# Designing a nanobody against sunflower lipid-transfer protein AP10

The target is the non-specific lipid-transfer protein AP10 from Helianthus annuus.

Target sequence: ITCNDVTGNLTPCLPYLRSGGKPTPACCAGAKKLLGATRTQADRRTACKCAKTAAPQLKVRPDMASSLPGKCGISTSIPINPNVNCNTIP

Starting nanobody, numbered sequentially along the chain: EVQLVESGGGLVQAGGSLRLSCAASGFTVSTNDNGWYRQAPGKQRVVVASIFRDGVTIYPDSVKGRFTISRDNAKNTVYLQMNSLKPEDTAVYYCAKYAVDGDDDPHWGQGTQVTVSS

Predicted starting complex, target first:
């Protein structure tokens, strides 16, 4: 998995992530696709690092990012906050 | 009352260009986040361009380099310049005012049909 894969799948979420409201169905589909593509610990850690780097550059709101899985009905063990240590993700 | 009125759609041959306009009322485009979405028959409505109040613009890879979102604050209008159009760009295009805190959903316009023939 690459950082382009991560950001590409989450591009439909950027209106939600920057502006608030609810994620669109296309946003949730992209998030689910990314979850399905991160099947190994290495993939999940890479996705975590990509997201942690991209979020401040794209001015993503941390509260919107942390809420995204719940709003899309996605169960994940990946912590979504700016202080996460990506090397601890299972 | 927030209103968004799209215009400028139509029939165009592949390789051609169109400019869509979105006249906004009930809010100021320069202090809000706005975008263009499209929906082809049987497909989900997807974002094709965003312009945020800080001036940042964002595009999916499928249209990057071909589509340009802009705004004219004096006319309170958002634009989408679409160049190098392809048949797969055929869709209804919707202007949106993005949701803010306290809102669940964006405000949508009525949509304007864009049809790209080969």

All structures and outcomes here are computed, not measured in the laboratory.

1. Which is predicted to bind more tightly, the F52D variant or the starting design? The starting design, by a wide margin, so it remains the current lead. Phe52, in the binder's CDR2, rests against target Pro15 and Arg18. With aspartate there, no reliable binding arrangement emerges, suggesting that a negative charge cannot replace the ring, even beside an arginine.

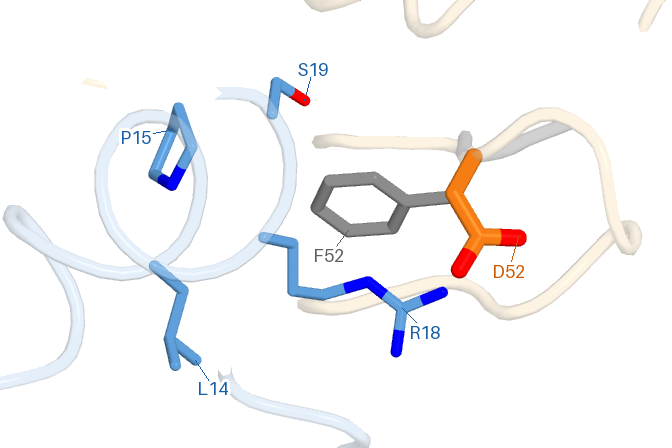
F52D is overlaid on the earlier pose near target Leu14, Pro15, Arg18 and Ser19, with the old side chain gray, the new one orange and target residues blue. These views use one predicted model apiece and draw its polar contacts as dashes; the description keeps to bonds found in a majority of the models.

2. Should you expect D54Q to boost binding? No, expect a steep decline. Asp54 in CDR2 forms salt bridges with target Arg18 and Lys59, whereas the glutamine variant cannot be placed on the target with confidence. Glutamine is polar but neutral, so the missing charge is a likely cause.

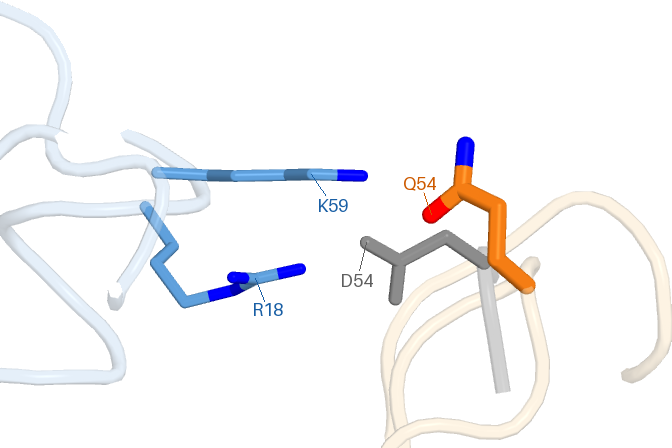
D54Q is overlaid on the earlier pose beside target Arg18 and Lys59.

3. What does A99G do to binding? It leaves predicted binding about the same and is not kept. Either residue at this CDR3 position only grazes target Ser19, Gly20 and Gly21. Elsewhere, binder Val56 gains contact with target Arg18 and binder Asp103 pairs with target Lys71, while binder Gln44 loses contact with target Pro25. New contacts need not add up to a better design.

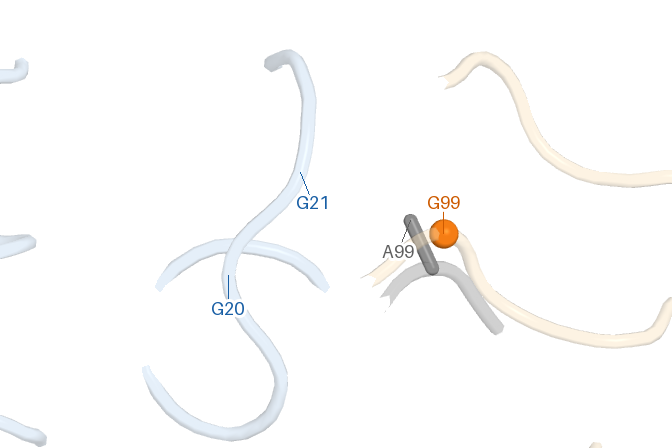
A99G is shown with target Gly20 and Gly21.

4. Does the I58V variant or the current lead hold the target more tightly? Neither; they look equivalent in the prediction, and Ile58 stays. Both side chains at this CDR2 position lie against target Leu14. Valine is one carbon smaller but apparently still supplies enough hydrophobic surface.

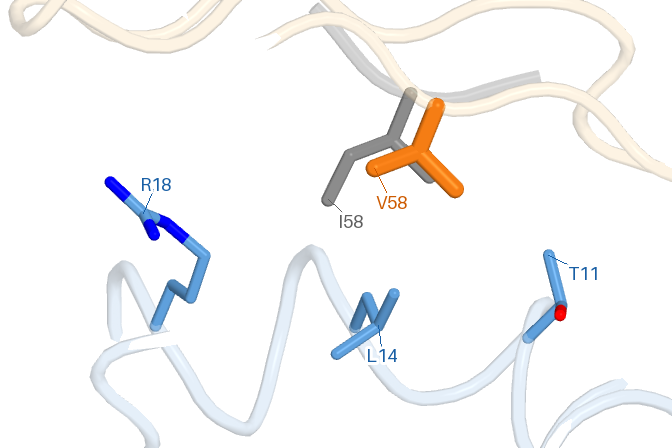
I58V is shown with target Thr11, Leu14 and Arg18.

5. Is F52E likely to strengthen binding? No, a large drop is predicted. The binder loses the ring that meets target Pro15 and Arg18, and no dependable model of the complex results. Glutamate reaches farther than the aspartate of step 1, but the extra length does not seem to make an acid suitable here.

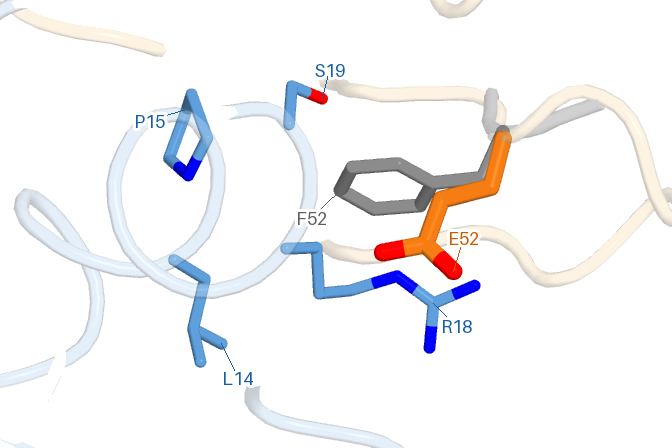
F52E is overlaid on the earlier pose near target Leu14, Pro15, Arg18 and Ser19.

6. How does V56D affect binding? It enhances predicted binding, and the variant becomes the current lead. Val56 in CDR2 only brushes target Arg18, while Asp56 forms salt bridges with target Arg18 and Lys59, the pair that binder Asp54 already engages. A second acid at this basic patch plausibly explains the gain, which comes even though binder Phe52 loses its contact with target Pro15.

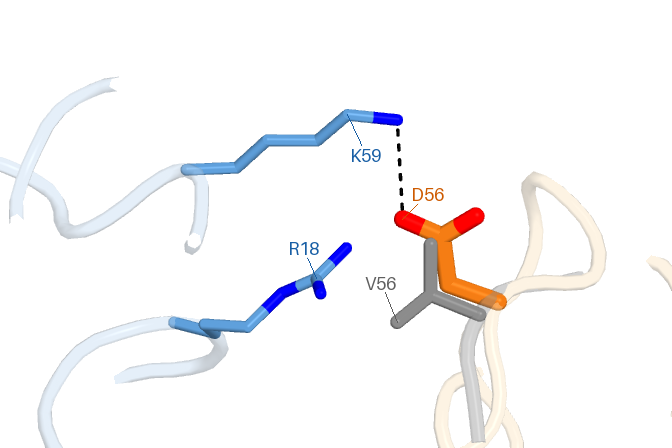
V56D is shown with target Arg18 and Lys59.

7. Which has the higher predicted affinity, the F52I variant or the current lead? The current lead, by far. Binder Phe52 now leans on target Arg18, and the isoleucine variant finds no convincing placement. Hydrophobicity alone appears insufficient: a flat ring can lie along an arginine in a way that a branched side chain cannot.

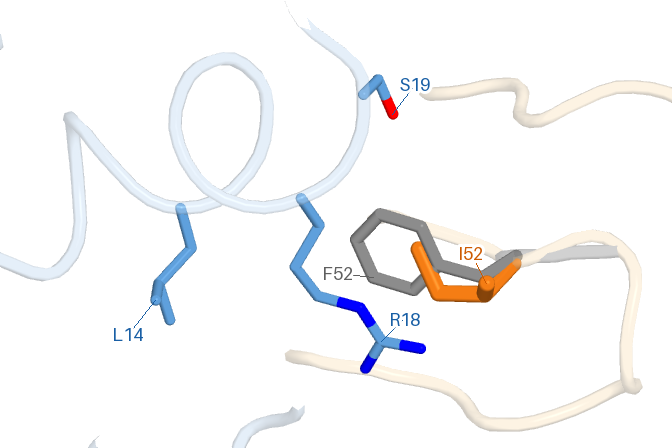
F52I is overlaid on the earlier pose near target Leu14, Arg18 and Ser19.

8. Should you expect tighter binding from D33L? No, expect it to be much weaker. Asp33 in CDR1 sits against target Ser19 and hydrogen-bonds to it. Leucine's side chain cannot make that bond, which may be why the variant has no well-defined position on the target.

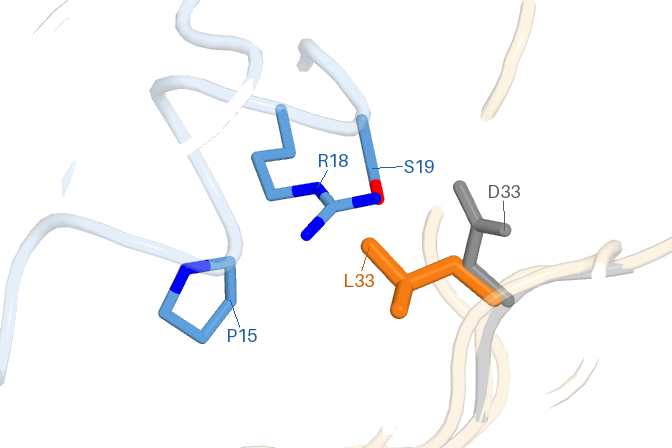
D33L is overlaid on the earlier pose near target Pro15, Arg18 and Ser19.

9. What effect does V100R have? It improves predicted binding and is carried forward with V56D. Val100 in CDR3 lightly touches target Ser19 and Gly21, and arginine adds only faint contact with target Gly20 and Arg61. Nearby, binder Asp105 gains a salt bridge to target Lys22, while binder Asp104 stops packing against that lysine. The benefit may therefore be indirect, arising from how the loop settles.

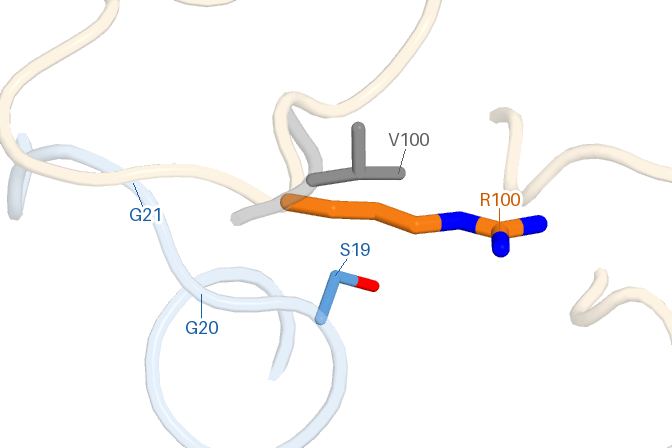
V100R is shown with target Ser19, Gly20 and Gly21.

10. Between the F52W variant and the current lead, which should bind better? The current lead is predicted to bind far better. Binder Phe52 lies against target Arg18, but with tryptophan the modelled complex becomes uncertain. Since even another aromatic residue fares badly, the site seems to depend on phenylalanine's particular size and shape.

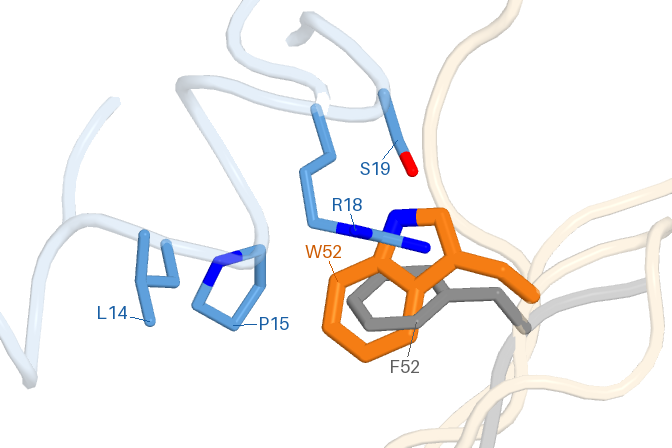
F52W is shown with target Leu14, Pro15, Arg18 and Ser19.

11. Can you count on D33S to boost binding? No, a sharp decline is predicted. Binder Ser33 scarcely reaches target Ser19, and the hydrogen bond made by aspartate is gone. Taken with step 8, this suggests that the position needs both a hydrogen-bonding group and enough length to deliver it.

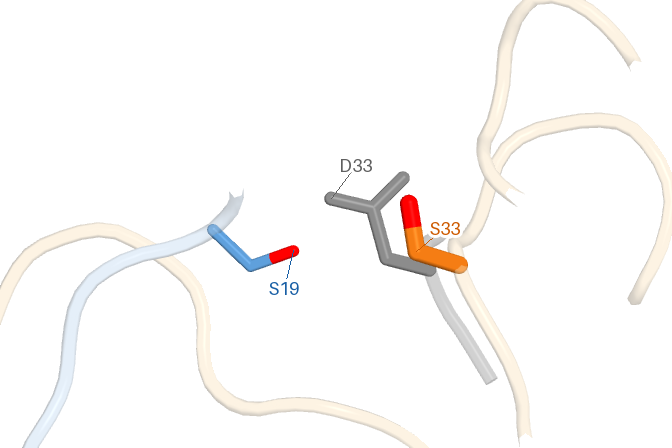
D33S is shown with target Ser19.

12. What happens to binding with R100F? It is essentially unchanged in the prediction, so Arg100 stays. Binder Phe100 makes a hydrogen bond through its backbone to target Arg61, in place of arginine's glancing contacts. That such different side chains do about equally well argues against positive charge being essential to the gain in step 9.

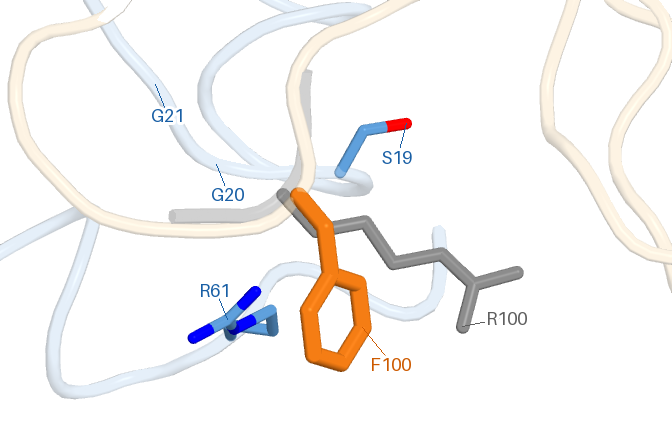
R100F is shown with target Ser19, Gly20, Gly21 and Arg61.

13. Which is modelled to bind more tightly, the P106M variant or the current lead? The P106M variant, which takes over as the current lead. Pro106 in CDR3 has no lasting contact with the target, and methionine only skims target Thr24. The backbone hydrogen bond between binder Asp104 and target Lys22 is also lost. These contacts do not explain the gain, though removing proline may let the loop adopt a more favorable shape.

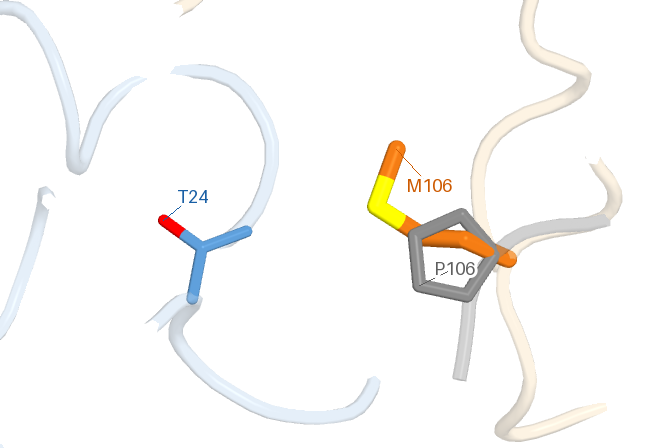
P106M is shown with target Thr24.

14. Should you expect T31R to help? No, expect no real change in binding, and the mutation is not kept. Neither threonine nor arginine at this CDR1 position makes a consistent contact with the target, so the added charge probably has nothing to act on.

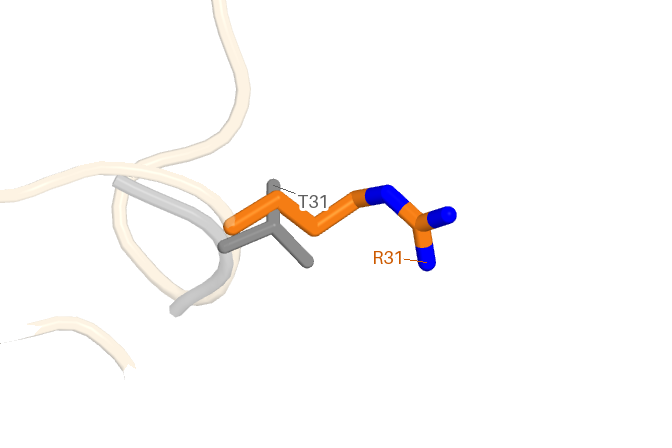
T31R is shown with no target residue close enough to draw.

15. How does I58Q change binding? It severely impairs predicted binding. Binder Ile58 rests on target Leu14, whereas glutamine hydrogen-bonds to the backbone of target Lys59 and lies against target Arg61. The binder shifts, and its Asp101 loses the salt bridge to that arginine. Because valine is tolerated here, a hydrophobic contact with target Leu14 probably helps hold the binder in place.

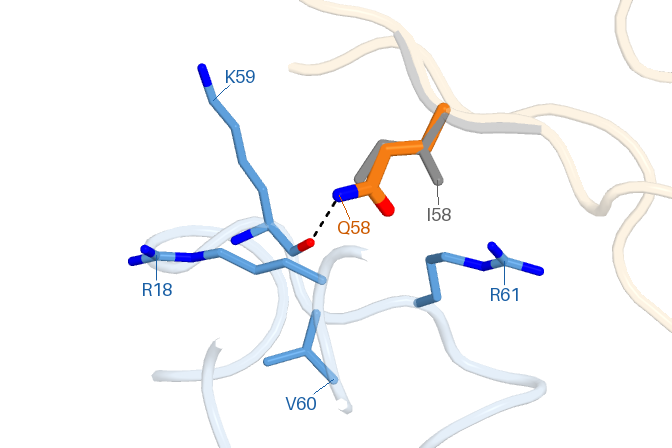
I58Q is shown with the old binder overlaid on the new pose, near target Arg18, Lys59, Val60 and Arg61.

16. Which should bind more strongly, the D54K variant or the current lead? The prediction favors the current lead. Binder Lys54 makes no steady contact where aspartate pairs with target Arg18 and Lys59, and binder Asp101 loses its salt bridge to target Arg61. Along with step 2, this points to a need for negative charge. The contacts do not explain the milder decline here, although the binder now has Asp56, which may partly compensate.

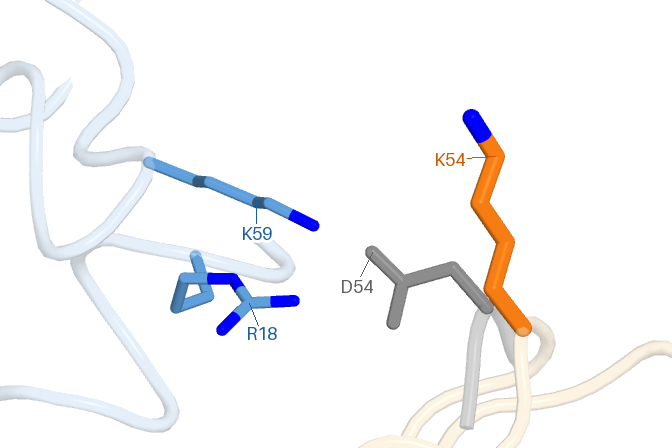
D54K is shown with target Arg18 and Lys59.

The best design overall is V56D+V100R+P106M. It is predicted to bind far better than the starting design, and its interface is modelled with moderate confidence.

Final sequence: EVQLVESGGGLVQAGGSLRLSCAASGFTVSTNDNGWYRQAPGKQRVVVASIFRDGDTIYPDSVKGRFTISRDNAKNTVYLQMNSLKPEDTAVYYCAKYARDGDDDMHWGQGTQVTVSS

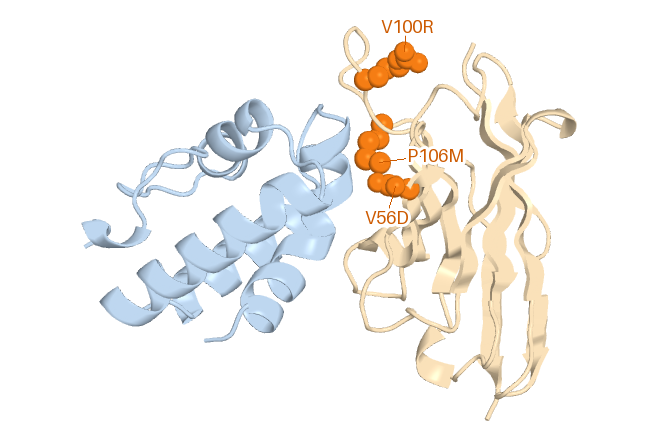
The whole final complex is shown with the target pale blue, the binder pale orange and the side chains of V56D+V100R+P106M as orange spheres.

What does this target want from a binder? The predictions favor acidic side chains facing its basic residues: binder Asp54 and Asp56 at target Arg18 and Lys59, binder Asp101 at target Arg61, and binder Asp105 at target Lys22. They also favor phenylalanine at binder position 52 against target Arg18, aspartate at 33 to hydrogen-bond with target Ser19, and isoleucine or valine at 58 against target Leu14.

Further packing comes from binder Tyr98 on target Pro15 and Ser19, framework Val47 on target Pro15, and framework Gln44 on target Pro25 and Ala26. Like binder Asp101 and Asp105, these are never mutated, so their importance is inferred from contacts alone. In CDR3, arginine or phenylalanine at 100 and methionine at 106 are favored despite little side-chain contact with the target.

The predictions advise against replacing binder Phe52 with an acid, a branched chain or a larger ring, removing the acid at 33 or 54, and putting a polar residue such as glutamine at 58.